Biochemist: Which surface of our target, bacterial 6-carboxy-5,6,7,8-tetrahydropterin synthase, does the minibinder cover? Here are the sequences.

Target: MYKLSALQNFSSAHYLNDYNGDCARLHGHNWKVLVEVSAAKLDASGMAVDFKDLNEIAWKVIGKFDHQVINEIEPFKTINPTAENLARYFYEEIKNYLPDNVKMGKIGLWETEKYLVEYCEL

Starting binder: RDFLFEFDSYDAFFDFADALQKLLIRRGFSNRQANRVFRELFRAFRDNDPRSITESEIEDALRQV

In silico complex, binder last:
Amino acid sequence: MYKLSALQNFSSAHYLNDYNGDCARLHGHNWKVLVEVSAAKLDASGMAVDFKDLNEIAWKVIGKFDHQVINEIEPFKTINPTAENLARYFYEEIKNYLPDNVKMGKIGLWETEKYLVEYCEL
Amino acid sequence: RDFLFEFDSYDAFFDFADALQKLLIRRGFSNRQANRVFRELFRAFRDNDPRSITESEIEDALRQV
Repeated sequence: MYKLSALQNFSSAHYLNDYNGDCARLHGHNWKVLVEVSAAKLDASGMAVDFKDLNEIAWKVIGKFDHQVINEIEPFKTINPTAENLARYFYEEIKNYLPDNVKMGKIGLWETEKYLVEYCEL
Repeated sequence: RDFLFEFDSYDAFFDFADALQKLLIRRGFSNRQANRVFRELFRAFRDNDPRSITESEIEDALRQV
């Protein structure tokens, strides 16, 4: 079993709807995303997946939020854009683009440099 | 004579924008008004090259609150 990871960064702003339903103030973050996948087999070149391809797949999902207000992009017009909800969204969407020989592992998401949210399936 | 406020990073812009929003809240403006100012300045900062906002862009954003 091989595990492969790619790091992505994006800069965006979001607000969270509070527990009272009031629109909170916008905050900007430099987000970091770890995309981990796994594969059991290598190809003829000895690669589990080309990191260029993994980066392109990851950016296809993540990059639509770069330089944006996250609350203005589906599904976050209606789903609160918490780090937890973003991490789950990135996981589910990237999983859909992976080639058959590559399995989704986990998403790691840093909203700040200090704290990490990870999302994976059991 | 339109002064250009350059920012070294997204962090520098976000810190400036946060400070401005806090000032607006202290002056009695709503979160919606503070968010409008943030959105307008973020759009200007994002669209300008180099990463900057002009004094006129700040004044225009504040004029709309």

Structural biologist: Two binder helices lie across a patch of strands and loops, reaching the edge of a target helix. The structures and binding effects are all computed, not measured, and may be mistaken. Residues belong to the binder unless we assign them to the target.

Biochemist: What happens with F14L and R46T?

Structural biologist: F14, in the first helix, rests on target G28 and H29; R46, in the second, hydrogen-bonds to the backbone of target H67. Predicted binding is weaker. No reliable placement emerges, perhaps because both replacements have less reach.

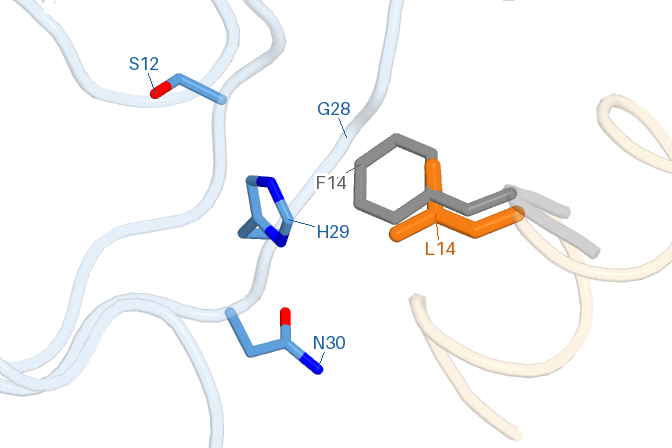
F14L near target S12, G28, H29 and N30, with the old side chain gray, the new orange and target residues blue. Here and below, any dashes link polar atoms that lie close in one sampled model; some don't hold up in repeat predictions, and the text doesn't count them.

Biochemist: And N31A with F38I?

Structural biologist: In the second helix, N31 hydrogen-bonds to the backbone of target C23, and F38 lies against target A13 and L26. Computed binding goes down, and the position is uncertain. Alanine cannot make that bond, and isoleucine lacks a flat ring.

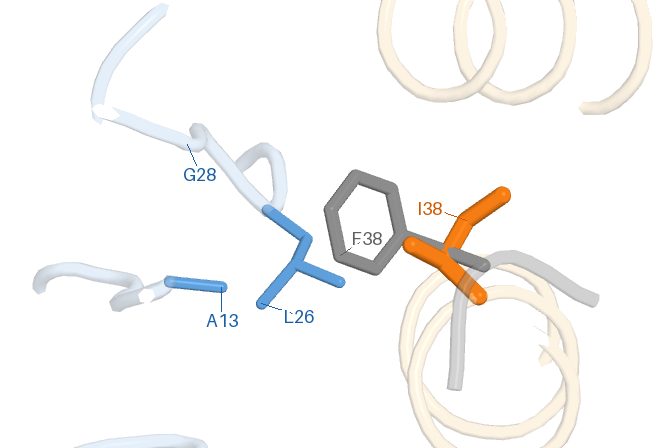
F38I beside target A13, L26 and G28.

Biochemist: What about D11N and F42P?

Structural biologist: D11 hydrogen-bonds to target N30, while F42 contacts target A13, H67, Q68 and V69. This variant is inferior by the score and has no dependable pose. Proline probably disrupts the second helix.

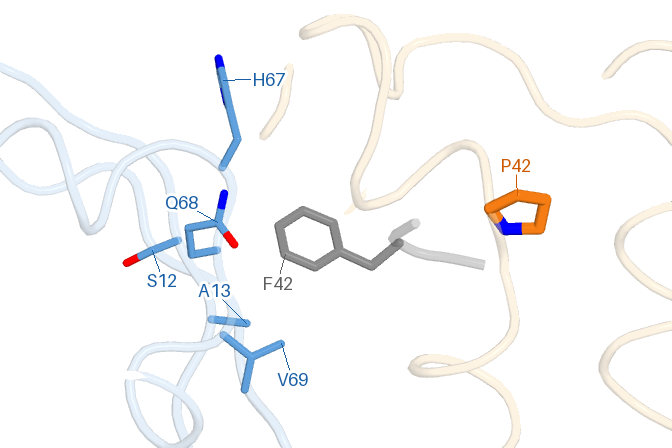
F42P, overlaid on the earlier pose, with target A13, H67, Q68 and V69.

Biochemist: Suppose we pair D11L with F38R?

Structural biologist: That changes the partners of target N30 and of target A13 and L26. Predicted binding is far weaker, with no trustworthy arrangement. Leucine cannot hydrogen-bond through its side chain, and arginine may put charge against nonpolar surface.

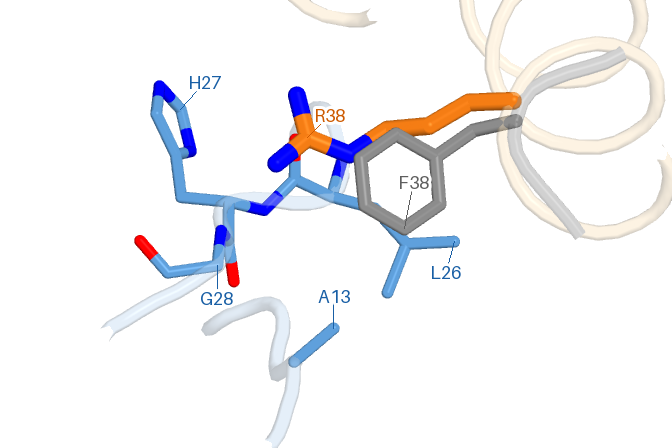
F38R, overlaid on the earlier pose, near target A13 and L26.

Biochemist: How do F38L and F42S fare?

Structural biologist: These rings flank target A13. Computed binding goes down sharply, leaving the docking unresolved. Shrinking both probably removes too much hydrophobic packing.

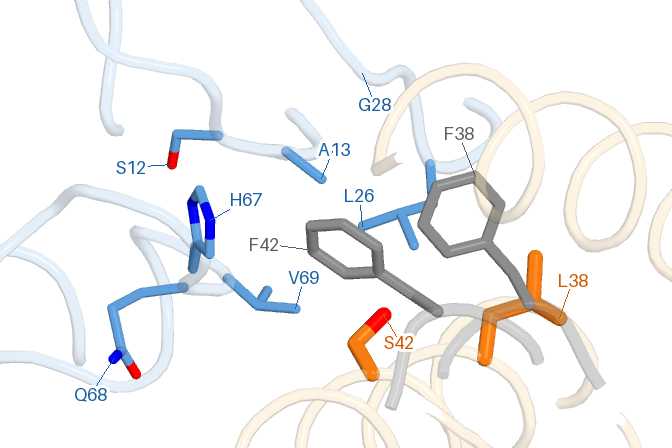
F38L and F42S around target A13, L26, H67 and V69.

Biochemist: And D11H with R39F?

Structural biologist: D11 bonds to target N30; R39 touches target L26 and forms a salt bridge with target E72. The variant is predicted to bind worse. Its contacts are uncertain, but phenylalanine cannot supply that charge pairing.

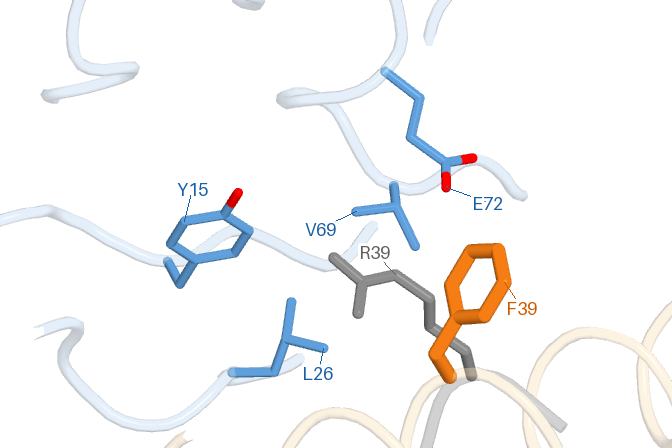
R39F near target Y15, L26, V69 and E72.

Biochemist: What do N35D and F38Y do?

Structural biologist: N35 hydrogen-bonds to the backbone of target A24 and L26, and F38 also touches that leucine. Predicted binding is weaker, without a convincing pose. Aspartate loses the amide's hydrogen-bond donor, and tyrosine's hydroxyl may be awkward to bury.

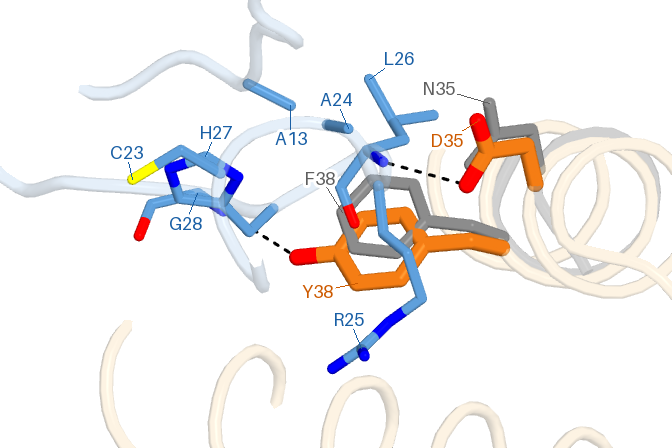
N35D and F38Y by target A13, A24, R25 and L26.

Biochemist: How about Y10W and R43Y?

Structural biologist: Y10 lies against target S11 and H67, hydrogen-bonding to the latter; R43 has no lasting contact. The pair is far superior by the score and becomes the running best. W10 covers the same residues, while Y43 rests on target V69 and hydrogen-bonds to its backbone and to target E72. Those new contacts plausibly help, though tryptophan's broader ring may contribute too.

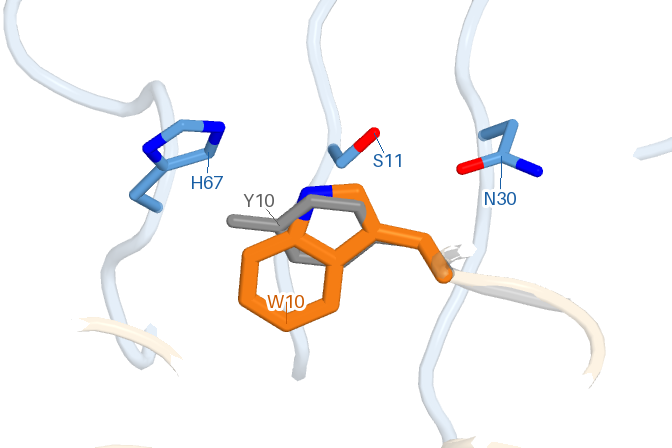
Y10W beside target S11, N30 and H67.

Biochemist: Building on that, D11Q and F42L?

Structural biologist: D11 bonds to target N30, and F42 now spans target S12, A13 and H67 through V69. Computed binding goes up, so both mutations carry forward. Q11 keeps the bond, and L42 contacts only target Q68. F14 gains target S11 and S12, and R39 gains target V69, although R46 loses its backbone bond. The smaller leucine may let its neighbours settle closer.

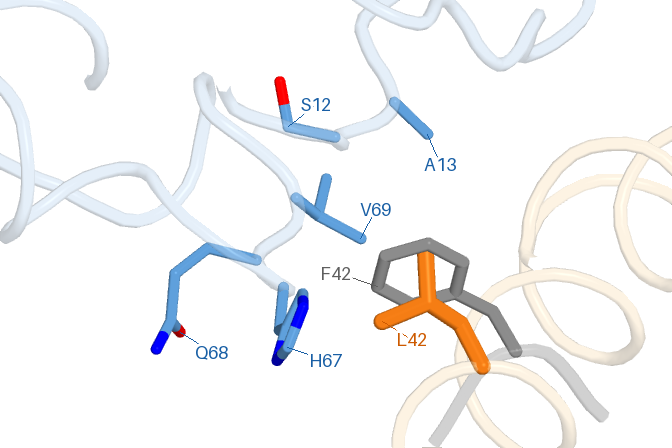
F42L with target S12, A13, H67, Q68 and V69.

Biochemist: What comes of Q11Y and N35W?

Structural biologist: Both amides make hydrogen bonds, Q11 to target N30 and N35 to the backbone of target A24 and L26. This design is predicted to bind much worse and finds no clear placement. Large rings may crowd these polar sites.

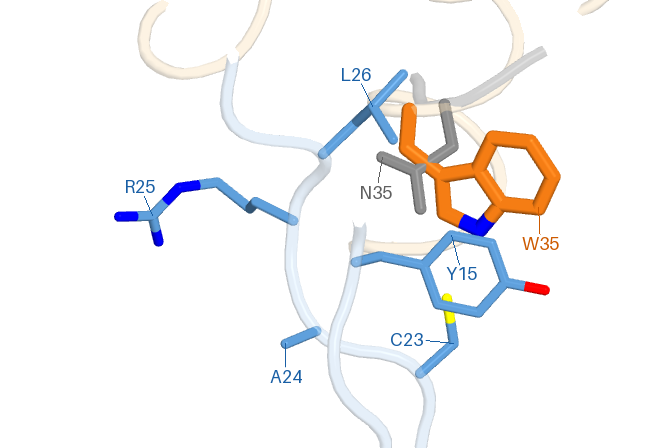
N35W near target C23, A24, R25 and L26.

Biochemist: And D18A with F38Q?

Structural biologist: D18, in the first helix, makes a salt bridge with target R25; F38 covers target A13 and L26. Computed binding goes down steeply, and the pose is unreliable. Losing the charge pair or the nonpolar cover could be responsible.

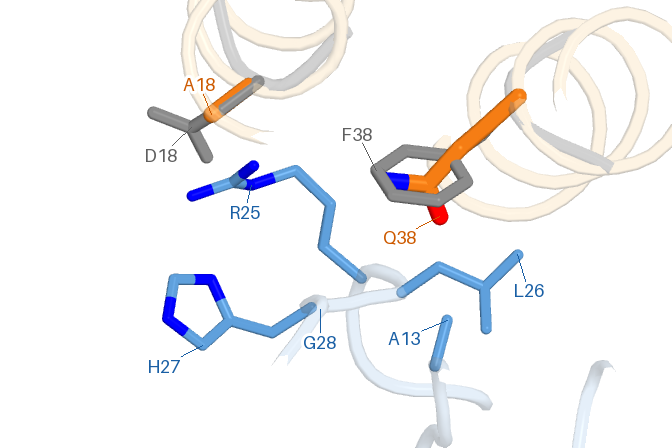
D18A and F38Q, overlaid on the earlier pose, near target A13, R25 and L26.

Biochemist: What if N35D accompanies R39A?

Structural biologist: N35 grips the backbone of target A24 and L26, and R39 touches target V69 and pairs with target E72. The result is far inferior by the score. D35 retains the bond to target L26 but loses the other, and A39 only grazes the surface. Both ends of this helical stretch probably loosen.

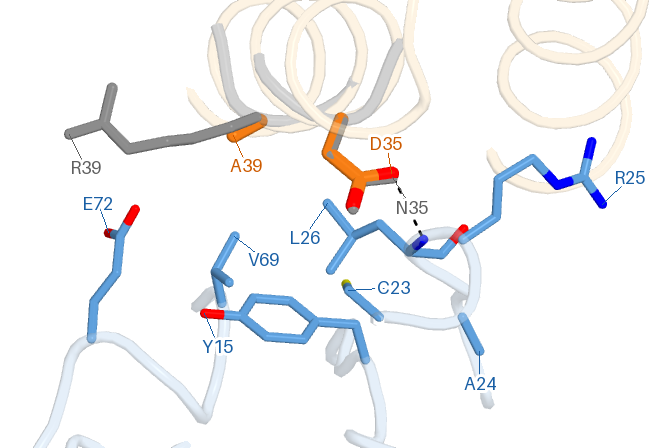
N35D and R39A with target A24, L26, V69 and E72.

Biochemist: Does the step with R46Y and R51K change much?

Structural biologist: R46 leans on target H67 and hydrogen-bonds to target Q68; R51, in a loop, brushes that histidine. Predicted binding is much weaker. Y46 keeps the packing without the bond, K51 makes no steady contact, and W10 loses a hydrogen bond to target H67. The thinner polar network may explain it.

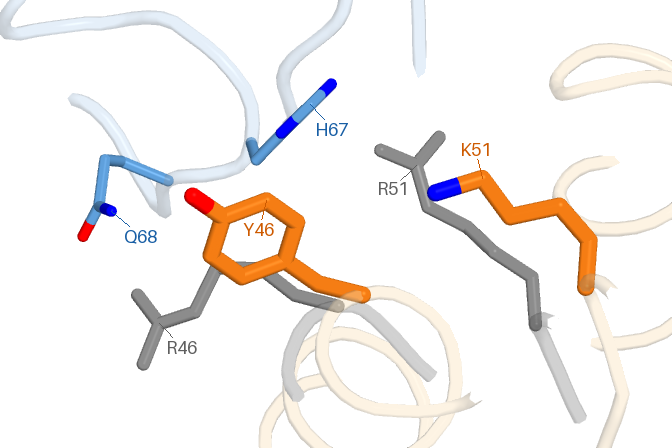
R46Y and R51K near target H67 and Q68.

Biochemist: How do Q21E and Y43L compare?

Structural biologist: Q21 hydrogen-bonds to target R25, and Y43 to target V69 and E72. Computed binding goes down a long way, with no credible pose. Glutamate might suit the arginine, but leucine cannot reproduce tyrosine's bonds.

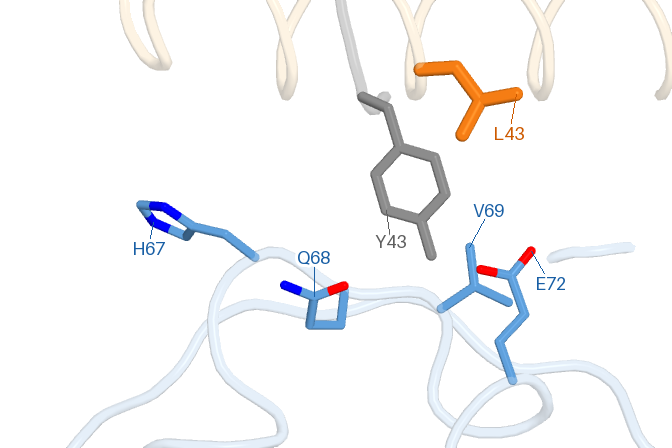
Y43L beside target H67, Q68, V69 and E72.

Biochemist: And Q21R with F38A?

Structural biologist: Q21 contacts target R25, and F38 target A13 and L26. The variant is predicted to bind far worse, its placement undetermined. Arginine may repel the target's arginine, while alanine likely leaves a gap.

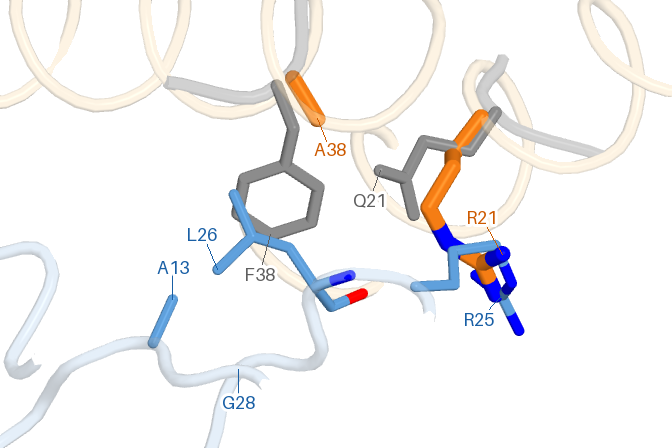
Q21R and F38A, overlaid on the earlier pose, near target A13, R25 and L26.

Biochemist: What about K22D and Y43R?

Structural biologist: K22 sits against the like-charged target R25; Y43 engages target Q68, V69 and E72. This pair is inferior by the score. D22 forms a salt bridge with target R25, but R43 holds nothing steadily and Q21 loses its bond. Those losses apparently outweigh the bridge and the new bonds from R46 and R51 to target H67.

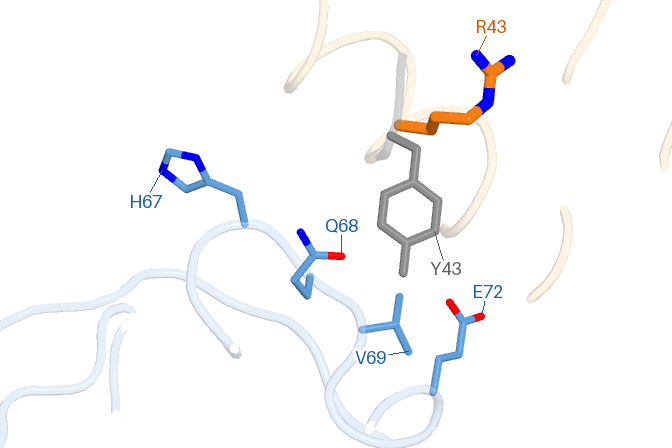
Y43R near target H67, Q68, V69 and E72.

Biochemist: What do Q21T and I25V give?

Structural biologist: Both first-helix residues rest on target R25, with Q21 also hydrogen-bonding to it. Predicted binding is stronger, making this the running best. T21 keeps both interactions, V25 hardly reaches, and the backbone of D18 gains a bond to that arginine. N31 also packs against target C23. Shorter side chains may let the target loop nestle closer.

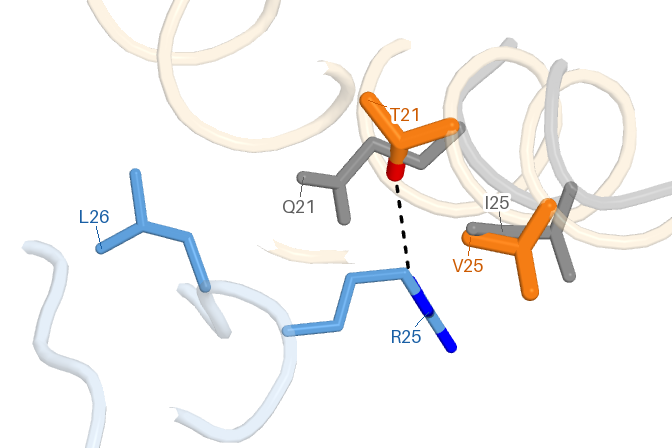
Q21T and I25V beside target R25 and L26.

Biochemist: From there, Q11D and F38L?

Structural biologist: Q11 still bonds to target N30, and F38 still covers target A13 and L26. Computed binding goes down markedly. D11 preserves its bond, but L38 misses target A13, and D18 loses its backbone bond. Leucine may be too small to span the patch, though the added charge could also matter.

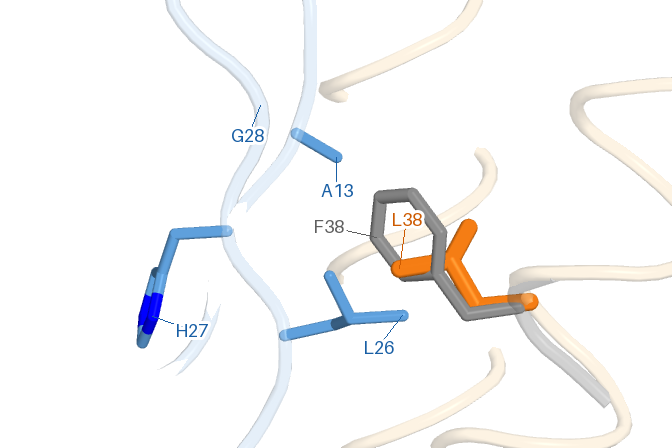
F38L with target A13, L26, H27 and G28.

Biochemist: And F14N with Y43R?

Structural biologist: F14 covers target S11, S12, G28 and H29; Y43 bonds to target V69 and E72. Predicted binding is far weaker. N14 touches only target G28, bonding to its backbone, R43 has no stable partner, and Q11 loses its bond. W10 picks up contacts, but seemingly cannot replace two rings.

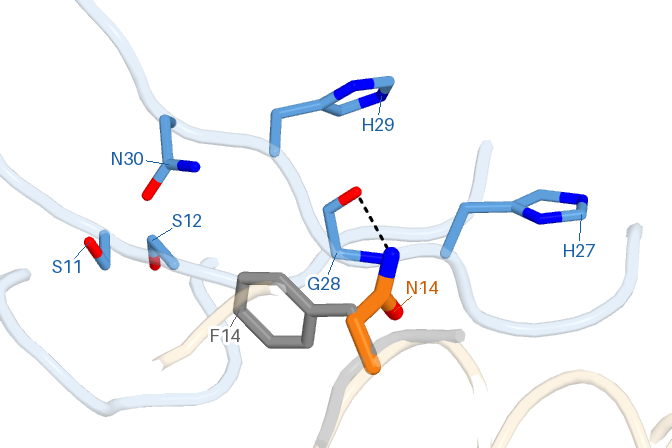
F14N near target S11, S12, G28 and H29.

Biochemist: Which design is best overall?

Structural biologist: The one carrying Y10W, D11Q, Q21T, I25V, F42L and R43Y. It is predicted to bind far better than the start, with a confidently modelled interface.

Final binder: RDFLFEFDSWQAFFDFADALTKLLVRRGFSNRQANRVFRELLYAFRDNDPRSITESEIEDALRQV

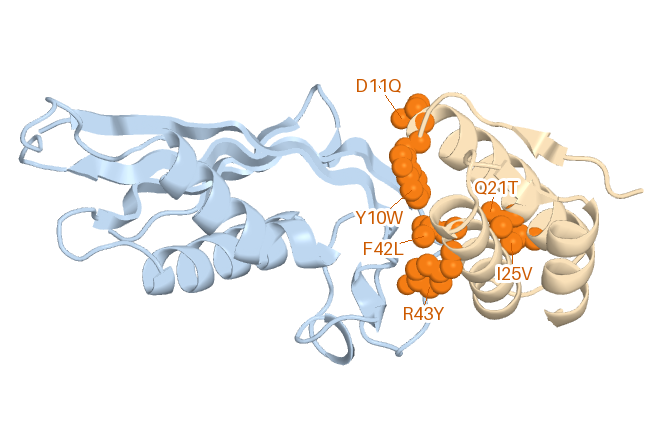
The final complex, target pale blue and binder pale orange, with side chains that differ from the start as orange spheres.

Biochemist: So what does this target want?

Structural biologist: Mutations come in pairs, so individual roles are inferred. The predictions favor aromatic rings at W10 and F14 over the target's strands, F38 across target A13 and L26, and Y43 against target V69, with a hydroxyl for hydrogen bonding. Leucine suffices at position 42.

Around these, they favor polar side chains matched to their partners: Q11 for target N30, acidic D18 and compact T21 for target R25, the amides N31 and N35 for the loop backbone, R39 for target E72, and R46 for target H67 and Q68. They argue against replacing F14, F38 or Y43, putting proline in the second helix, removing either salt bridge, or placing acid or bulk at position 35.